# Shaping a nanobody against Arabidopsis FKBP15-1

The target was the FKBP-type domain of the peptidyl-prolyl cis-trans isomerase FKBP15-1 from Arabidopsis thaliana: GDKIKVHYRGKLTDGTVFDSSFERGDPIEFELGTGQVIPGWDQGLLGACVGEKRKLKIPSKLGYGDNGSPPKIPGGATLIFDTELVAVN

The starting binder was a nanobody, numbered here sequentially along its chain: QLQLVESGGGLVQAGGSMRLSCAASGSIITYIMGWHRQAPGKQRELVAAILDDVTYYDDSVKGRFTISRDNTKNTVYLQMNSLKVEDTAVYYCARREPSPSPGEYWGQGTQVTVSS

Here is the predicted structure of the unmutated complex.
């Protein structure tokens, strides 16, 4: 339920980067565990501390499923996120 | 709060063309910008999306519709050519992060009516 700020870089298993908050300069802010992000993030970031870096390997069931997120994330994709917890509030 | 304002809709004859615009109150750089449509009694469906230089089109509009953007104006466009009666719908602009959000920010929509 905590509101957290996270920097991340997302890529496909072939190395293709589809998103990066580092290039935007702003971490994403959301309430953890409430479905504001894909289930793989809600589960994968449980218990993280400020400053902690985590690599999340998210199967499609916990990501964007069979439909993907066009144009860059195809259906059935496994997602790899490098994350850094920036703040908890 | 991010605001998305669609414009350019209206009445057009079948075979005609129309260009929709979506002005964003914030940056569109590095976000997925998309056009969805909802015909009466049907579910909202994704029509076209753009992230960087990569585009997606639904099969029903390929070759007829083109999505584009102007990053300096924070505006995304949908050029619609060879319009058909079945293209009649309310067209919605959306912005979302490529990840990790499952959700989208929506405009209020603009009506497109294609008459035979």

All structures and outcomes below were computed, and none came from measurement.

## Beside the target's Ser69–Ile73 loop

The first mutant carried p.Arg96Thr in the binder's CDR3, where arginine had hydrogen-bonded to target Ser69 and the backbone of Pro70. Once the swap was introduced, the predicted interaction strengthened, and this mutant became the running best. Thr96 made no lasting target contact, and binder Ile32 lost its packing against target Pro71, so the contacts did not explain the gain.

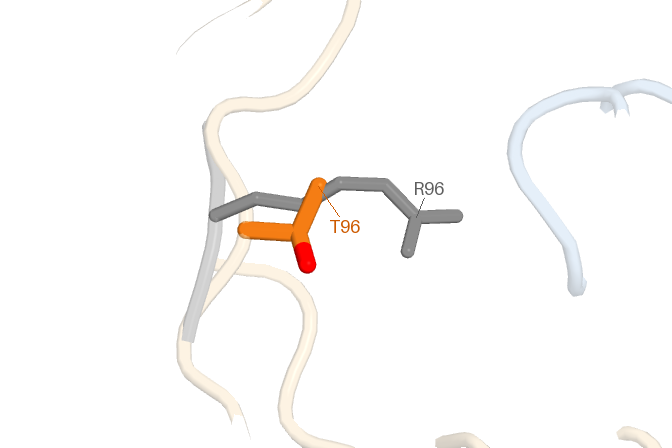
The p.Arg96Thr site, with the old binder laid onto the new pose, the old side chain gray and the new one orange; target residues, blue in other close-ups, are too distant to appear. The close-ups each come from a single predicted structure, whose polar contacts are dashed; the description keeps to bonds found in a majority of the models.

In CDR1, p.Ile32Asp replaced a side chain that only grazed target Ser69, Pro70 and Pro71. Its predicted binding outlook was strongly negative. No reliable pose emerged, but a charge may have been costly beside two nonpolar proline rings.

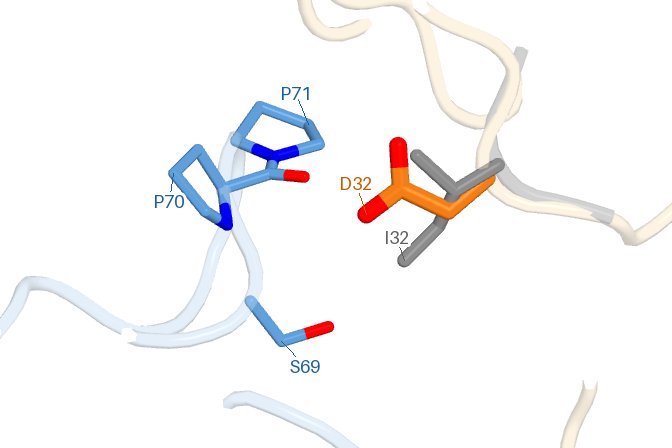
The p.Ile32Asp mutant laid onto the earlier pose, with target Ser69, Pro70 and Pro71.

The next mutant paired p.Ile32Trp, at the same lightly touching position, with p.Val54Ile in CDR2, where valine had rested against target Pro71 and Lys72. Against the running best, the pair was predicted to lose heavily on binding. The binder could not be placed with confidence. Added bulk may have crowded the target loop, though neither swap could be blamed individually.

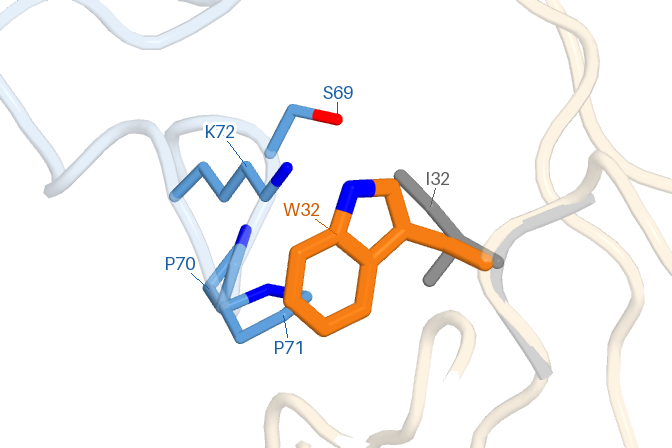
The p.Ile32Trp swap laid onto the earlier pose, beside target Ser69 to Lys72.

## The aromatic pocket and the CDR2 flank

The swap p.Ser99Val altered a CDR3 serine that lay against target Phe18 and Tyr64 and hydrogen-bonded to Asp19. Once it was introduced, the modelled interaction weakened sharply, leaving no dependable pose. Valine has no hydroxyl, and this version of CDR3 may have relied on that polar anchor.

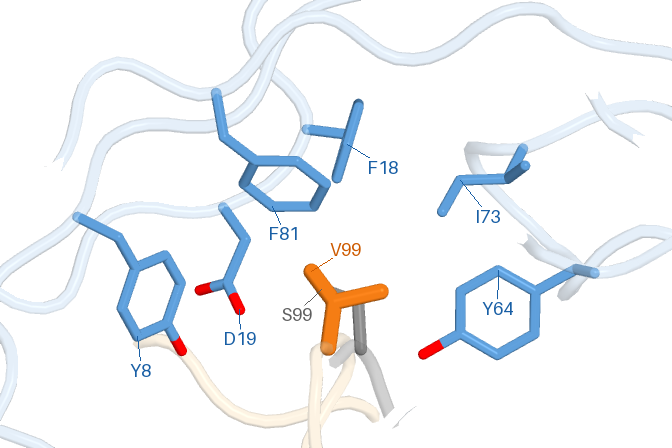
The p.Ser99Val swap among target residues including Phe18, Asp19 and Tyr64.

Another mutant combined p.Val54Asp with p.Pro100Trp. Binder Val54 had touched target Pro71 and Lys72. Pro100, in CDR3, had nestled among target Tyr8, Ile28, Val37 and Trp41, with its backbone hydrogen-bonded to Tyr64 and the backbone of Ile38. The computed binding outlook was much poorer, and the pose was uncertain. Tryptophan plausibly overfilled a pocket suited to proline's compact ring, although the new charge could also have contributed.

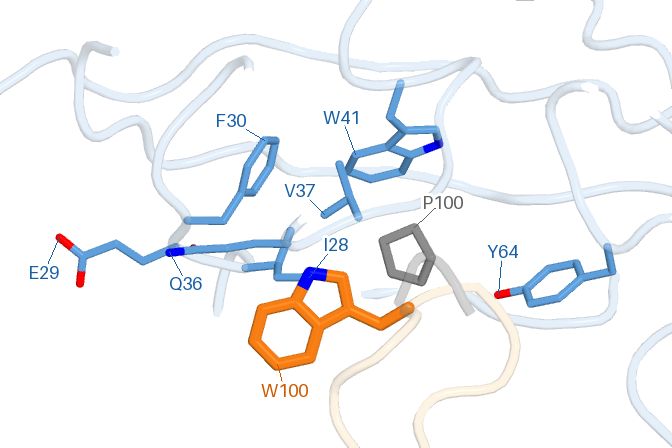
The p.Pro100Trp swap, with target residues including Ile28, Val37, Trp41 and Tyr64.

Next, p.Val54Ser, again facing target Pro71 and Lys72, came with p.Ser101Phe in CDR3. Binder Ser101 had hydrogen-bonded to the backbone of target Gln36 and, through its own backbone, to Tyr64. Against the running best, this mutant won by a wide margin on predicted binding, and both swaps were carried forward.

Binder Ser54 kept valine's partners, while Phe101 packed against target Ile28 and Val37 and retained the backbone bond to Tyr64. Binder Asp52 lost its salt bridge to target Lys72, and binder Pro100 lost its contact with target Val37 and its bond to Tyr64. Covering a hydrophobic patch may have outweighed these losses, but this mutant did not separate the two swaps.

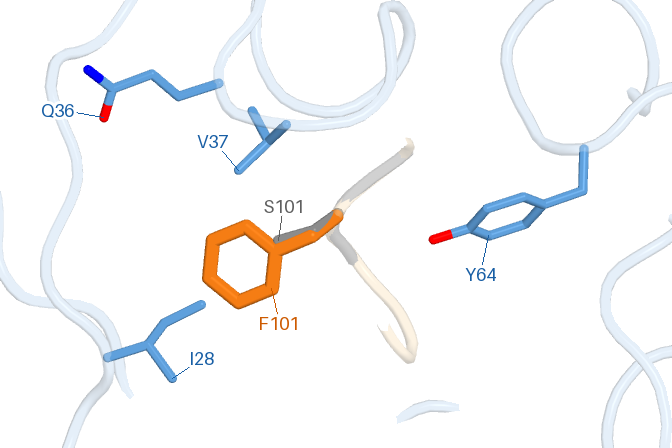
The p.Ser101Phe swap beside target Ile28, Gln36, Val37 and Tyr64.

On this background, p.Ser99Leu replaced the serine that still touched target Phe18 and Tyr64 and bonded to Asp19. With leucine in place, the predicted interaction weakened greatly. No credible pose was found, and as with valine, loss of the hydroxyl was a possible cause.

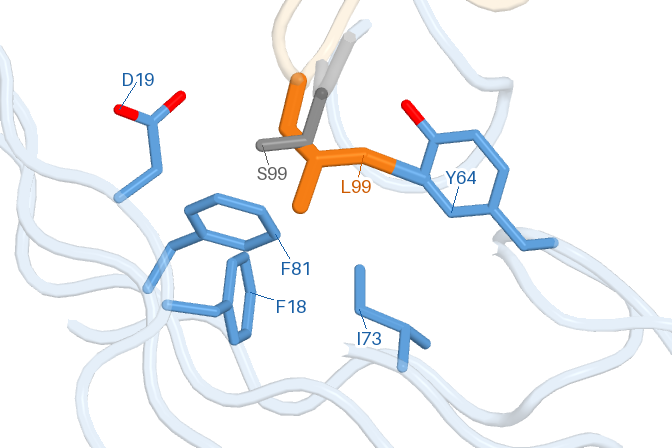
The p.Ser99Leu swap with target Phe18, Asp19, Tyr64, Ile73 and Phe81.

The pair p.Tyr56Glu and p.Ser99Asp changed a CDR2 tyrosine lying against target Pro70 and Pro71, along with the serine bonded to target Asp19. The expected binding outlook was strongly negative, and the complex could not be modelled reliably. Binder Asp99 may have repelled target Asp19, while glutamate gave up an aromatic face suited to proline rings. Either could have been responsible.

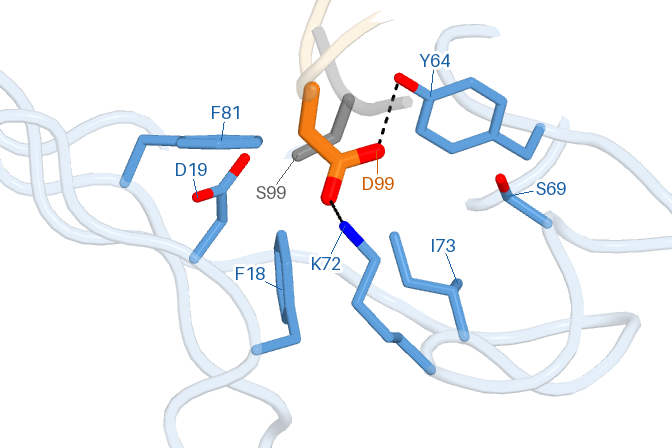
The p.Ser99Asp swap amid target residues including Phe18, Asp19, Tyr64 and Lys72.

## The CDR3 tip and the target's Gln36–Ile38 segment

The swap p.Phe101Gly removed the binder ring that covered target Ile28 and Val37, at a position whose backbone bonded to Tyr64. Against the running best, it was predicted to lose badly on binding. No trustworthy pose remained. Glycine probably both uncovered the hydrophobic patch and loosened CDR3.

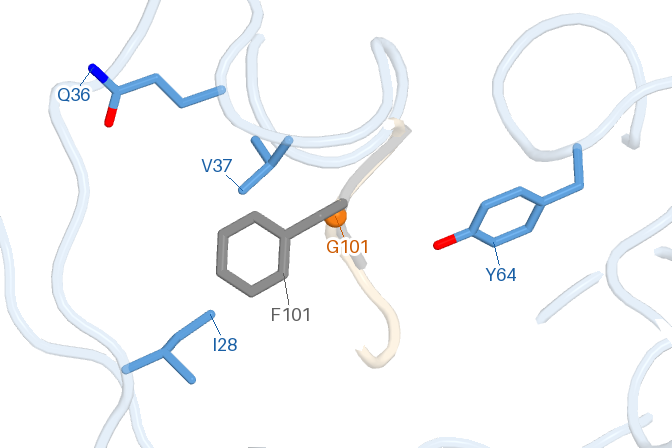
The p.Phe101Gly swap opposite target Ile28, Gln36, Val37 and Tyr64.

With p.Pro100Tyr, the binder proline was changed on its own. It had contacted target Tyr8, Ile28 and Trp41 and shared a backbone hydrogen bond with Ile38. Once tyrosine was introduced, the computed interaction became far weaker, with no convincing pose. The larger ring probably fitted poorly, and the loop also lost proline's backbone restraint.

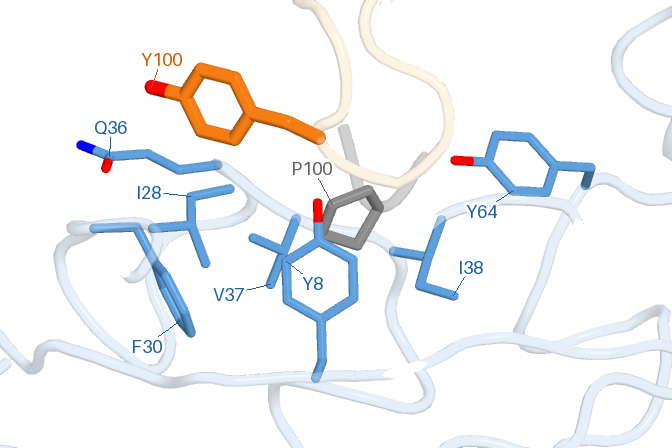
The p.Pro100Tyr swap with target residues including Tyr8, Ile28, Ile38 and Tyr64.

Further along CDR3, p.Pro102Leu replaced a proline that leaned only on target Val37. Its predicted binding outlook was strongly positive, and it became the running best. Leu102 reached target Val37, Ile38 and Tyr64 and formed a backbone-to-backbone hydrogen bond with Gln36. Unlike proline, leucine has a backbone NH to donate, which probably helped alongside its greater nonpolar reach. Elsewhere, binder Asp52 regained its salt bridge to target Lys72 and binder Pro100 its bond to target Tyr64, while binder Ser99 lost its bond to target Asp19.

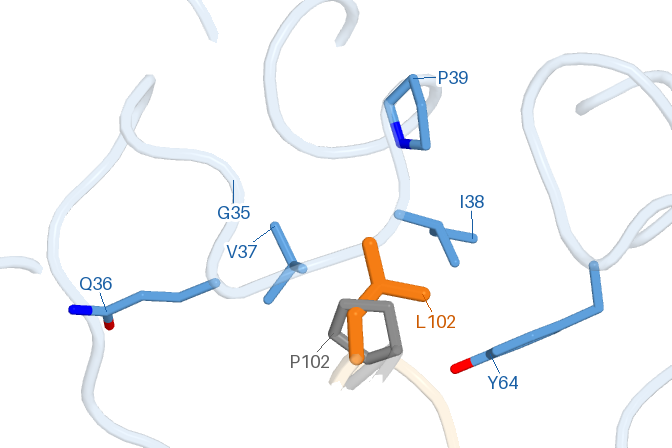
The p.Pro102Leu swap alongside target Gly35 to Pro39 and Tyr64.

## The rim around target Asp19 and Lys72

The swap p.Ser99Tyr changed a serine that now simply rested against target Phe18 and Tyr64. Against the running best, it was predicted to roughly tie on binding, and serine was kept. Tyr99 contacted target Phe18, Tyr64, Ser69, Lys72 and Ile73, hydrogen-bonded to the backbones of Ser69 and Lys72, and bonded through its own backbone to Tyr8. A large residue could therefore fit here, at least in a design with no Asp19 bond to lose, but its extra contacts brought no clear gain.

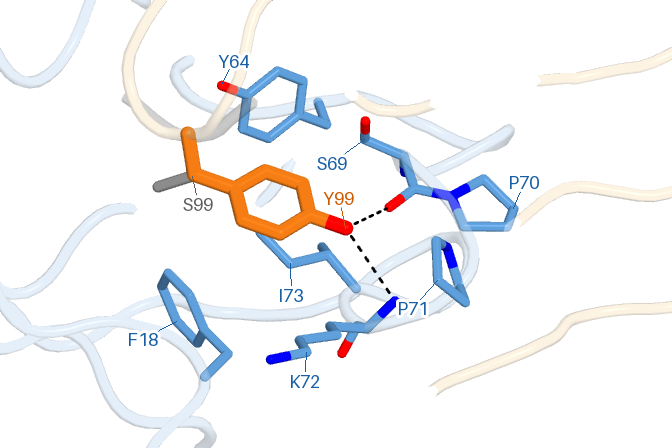
The p.Ser99Tyr swap with target Phe18, Tyr64 and Ser69 to Ile73.

The CDR3 swaps p.Glu97Tyr and p.Pro98Val replaced residues that merely brushed target Ser69 and Tyr64, respectively. Once both were introduced, the predicted interaction weakened sharply. Tyr97 stayed peripheral, while Val98 met target Phe18, Asp19 and Lys72 and made a backbone bond to Ser69. Binder Ser99 gained bonds to target Asp19 and contact with Phe81, but target Lys72 lost its contacts with binder Asp52 and Ser54. Disturbing CDR2, or losing proline's rigidity, may have cost more than the new contacts returned.

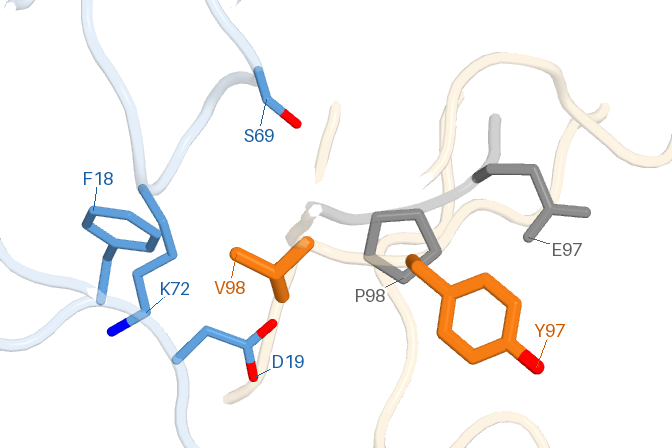
The p.Pro98Val and p.Glu97Tyr swaps with target Phe18, Asp19, Ser69 and Lys72.

Then p.Glu97Tyr, at that marginal position near target Ser69, was paired with p.Asp52Gln, at the CDR2 salt bridge to target Lys72. The modelled binding outlook was strongly negative. Gln52 held target Lys72 by a neutral hydrogen bond, and Tyr97 lay against target Arg24 and Ile28. Binder Thr30 and Tyr31 also met target Arg24, binder Pro98 reached target Asp19, and binder Ser99 left target Tyr64. The lost charge pair might have mattered, but so might Tyr97, which was never tested alone.

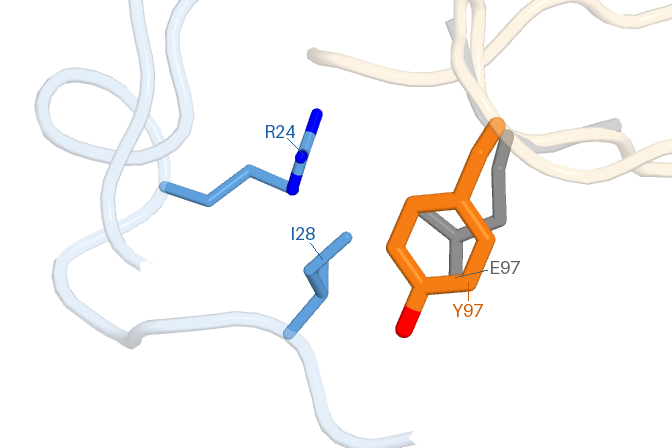
The p.Glu97Tyr swap near target Arg24 and Ile28, with the old binder laid onto the new pose.

## The hydrophobic surface around target Val37

One mutant joined p.Thr55Val, at a CDR2 position skimming target Pro71, with p.Leu102Tyr, where leucine touched target Val37, Ile38 and Tyr64 and bonded to the Gln36 backbone. Against the running best, the pair was expected to lose on binding. Val55 remained marginal. Tyr102 kept leucine's contacts except target Ile38, and the salt bridge to target Lys72 disappeared. The ring may have shifted the binder, though its effect was not isolated.

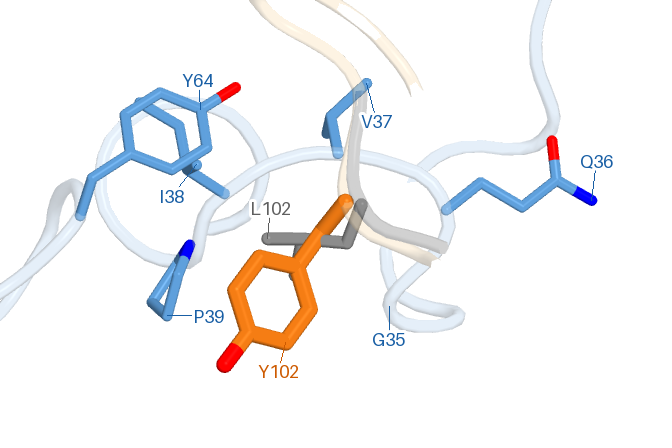
The p.Leu102Tyr swap beside target Gly35 to Pro39 and Tyr64.

The swap p.Leu102Ile offered the same target patch an isomer of leucine. Once it was introduced, the predicted interaction persisted essentially unaltered, and leucine stayed. Ile102 kept the backbone bond and the packing against target Val37 and Ile38 but missed Tyr64, suggesting that this last contact was dispensable.

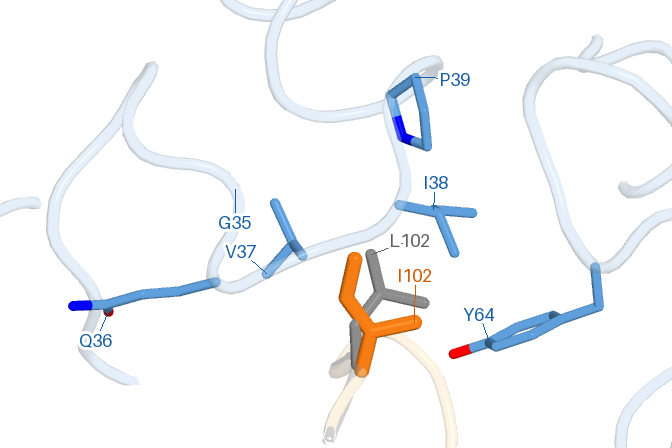
The p.Leu102Ile swap with target residues including Gln36, Val37, Ile38 and Tyr64.

With p.Leu102Trp, an indole replaced that leucine against target Val37, Ile38 and Tyr64. The computed binding outlook was negative. Trp102 retained the backbone bond and touched target Ile38 and Tyr64, but Val37 packing and the Lys72 salt bridge were lost. Like tyrosine, it seemed poorly shaped to engage both aliphatic partners.

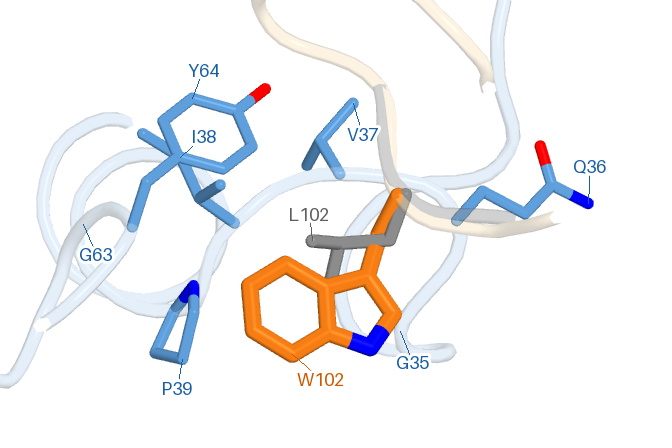
The p.Leu102Trp swap with target Gly35 to Pro39, Gly63 and Tyr64.

The swap p.Leu102Val shortened the side chain on that patch. Against the running best, it came out about level in predicted binding and was not adopted. Val102 kept the backbone bond and touched target Gln36, Val37 and Ile38, so a smaller aliphatic group apparently sufficed.

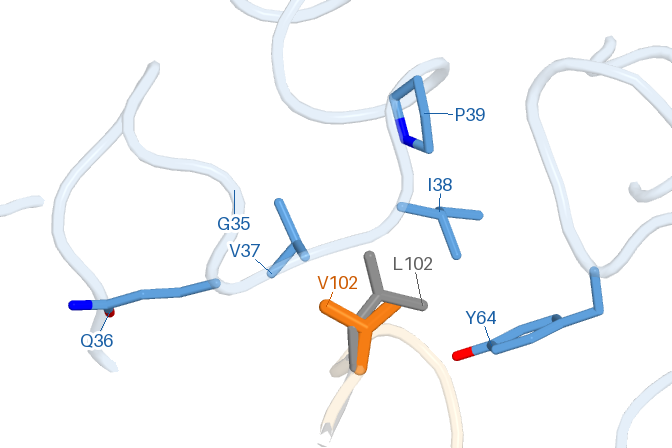
The p.Leu102Val swap facing target Gly35 to Pro39 and Tyr64.

At the neighbouring position, p.Phe101Thr replaced the ring spanning target Ile28 and Val37. Once threonine was introduced, the modelled interaction weakened. Thr101 kept target Ile28 and the backbone bond to Tyr64 but lost Val37, while binder Pro100 gained contact with target Phe81. Threonine was probably too small and polar to cover the patch.

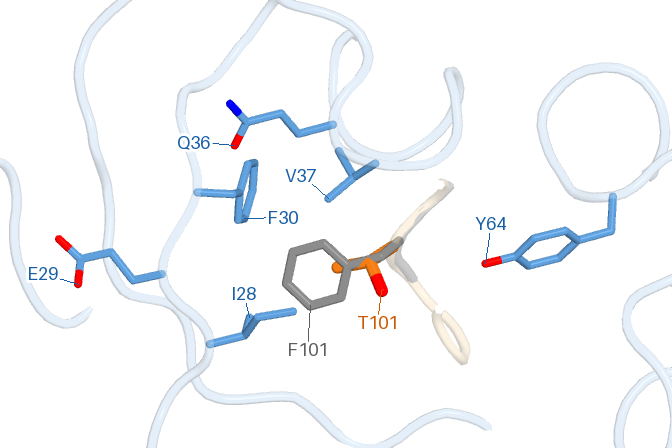
The p.Phe101Thr swap with target residues including Ile28, Val37 and Tyr64.

## The whole interface

The best design overall carried p.Arg96Thr, p.Val54Ser, p.Ser101Phe and p.Pro102Leu. Its predicted binding was far better than that of the starting nanobody, and its interface was modelled with confidence.

Its sequence was: QLQLVESGGGLVQAGGSMRLSCAASGSIITYIMGWHRQAPGKQRELVAAILDDSTYYDDSVKGRFTISRDNTKNTVYLQMNSLKVEDTAVYYCARTEPSPFLGEYWGQGTQVTVSS

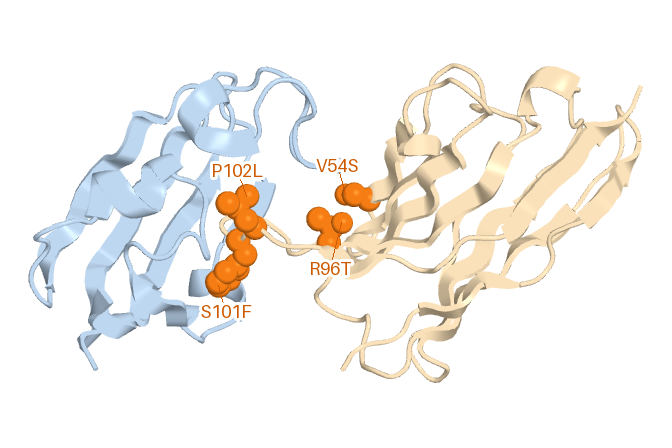
The final complex, with the target pale blue, the binder pale orange and the side chains that differ from the start as orange spheres.

The predictions favored an interface carried by binder positions 99 to 102. They favored proline at 100 in the target's aromatic pocket, phenylalanine at 101 across target Ile28 and Val37, and leucine, isoleucine or valine at 102, touching target Val37 and Ile38 while bonding to the Gln36 backbone. Serine suited position 99, and tyrosine matched it once Leu102 was present.

A second patch held the target's Pro70–Lys72 stretch through the binder's framework Leu46 and its CDR2 residues Leu51, Asp52, Ser54 and Tyr56. The favored design offered mostly nonpolar surface to the prolines and a negative charge to the lysine, with threonine preferred over arginine at binder position 96.

The predictions disfavored aspartate at 32, aromatic rings at 100 or 102, glycine or threonine at 101, and valine or leucine at 99 in the backgrounds tested. Replacing binder Asp52, Tyr56, Glu97 or Pro98 also looked risky, although that evidence came only from paired swaps.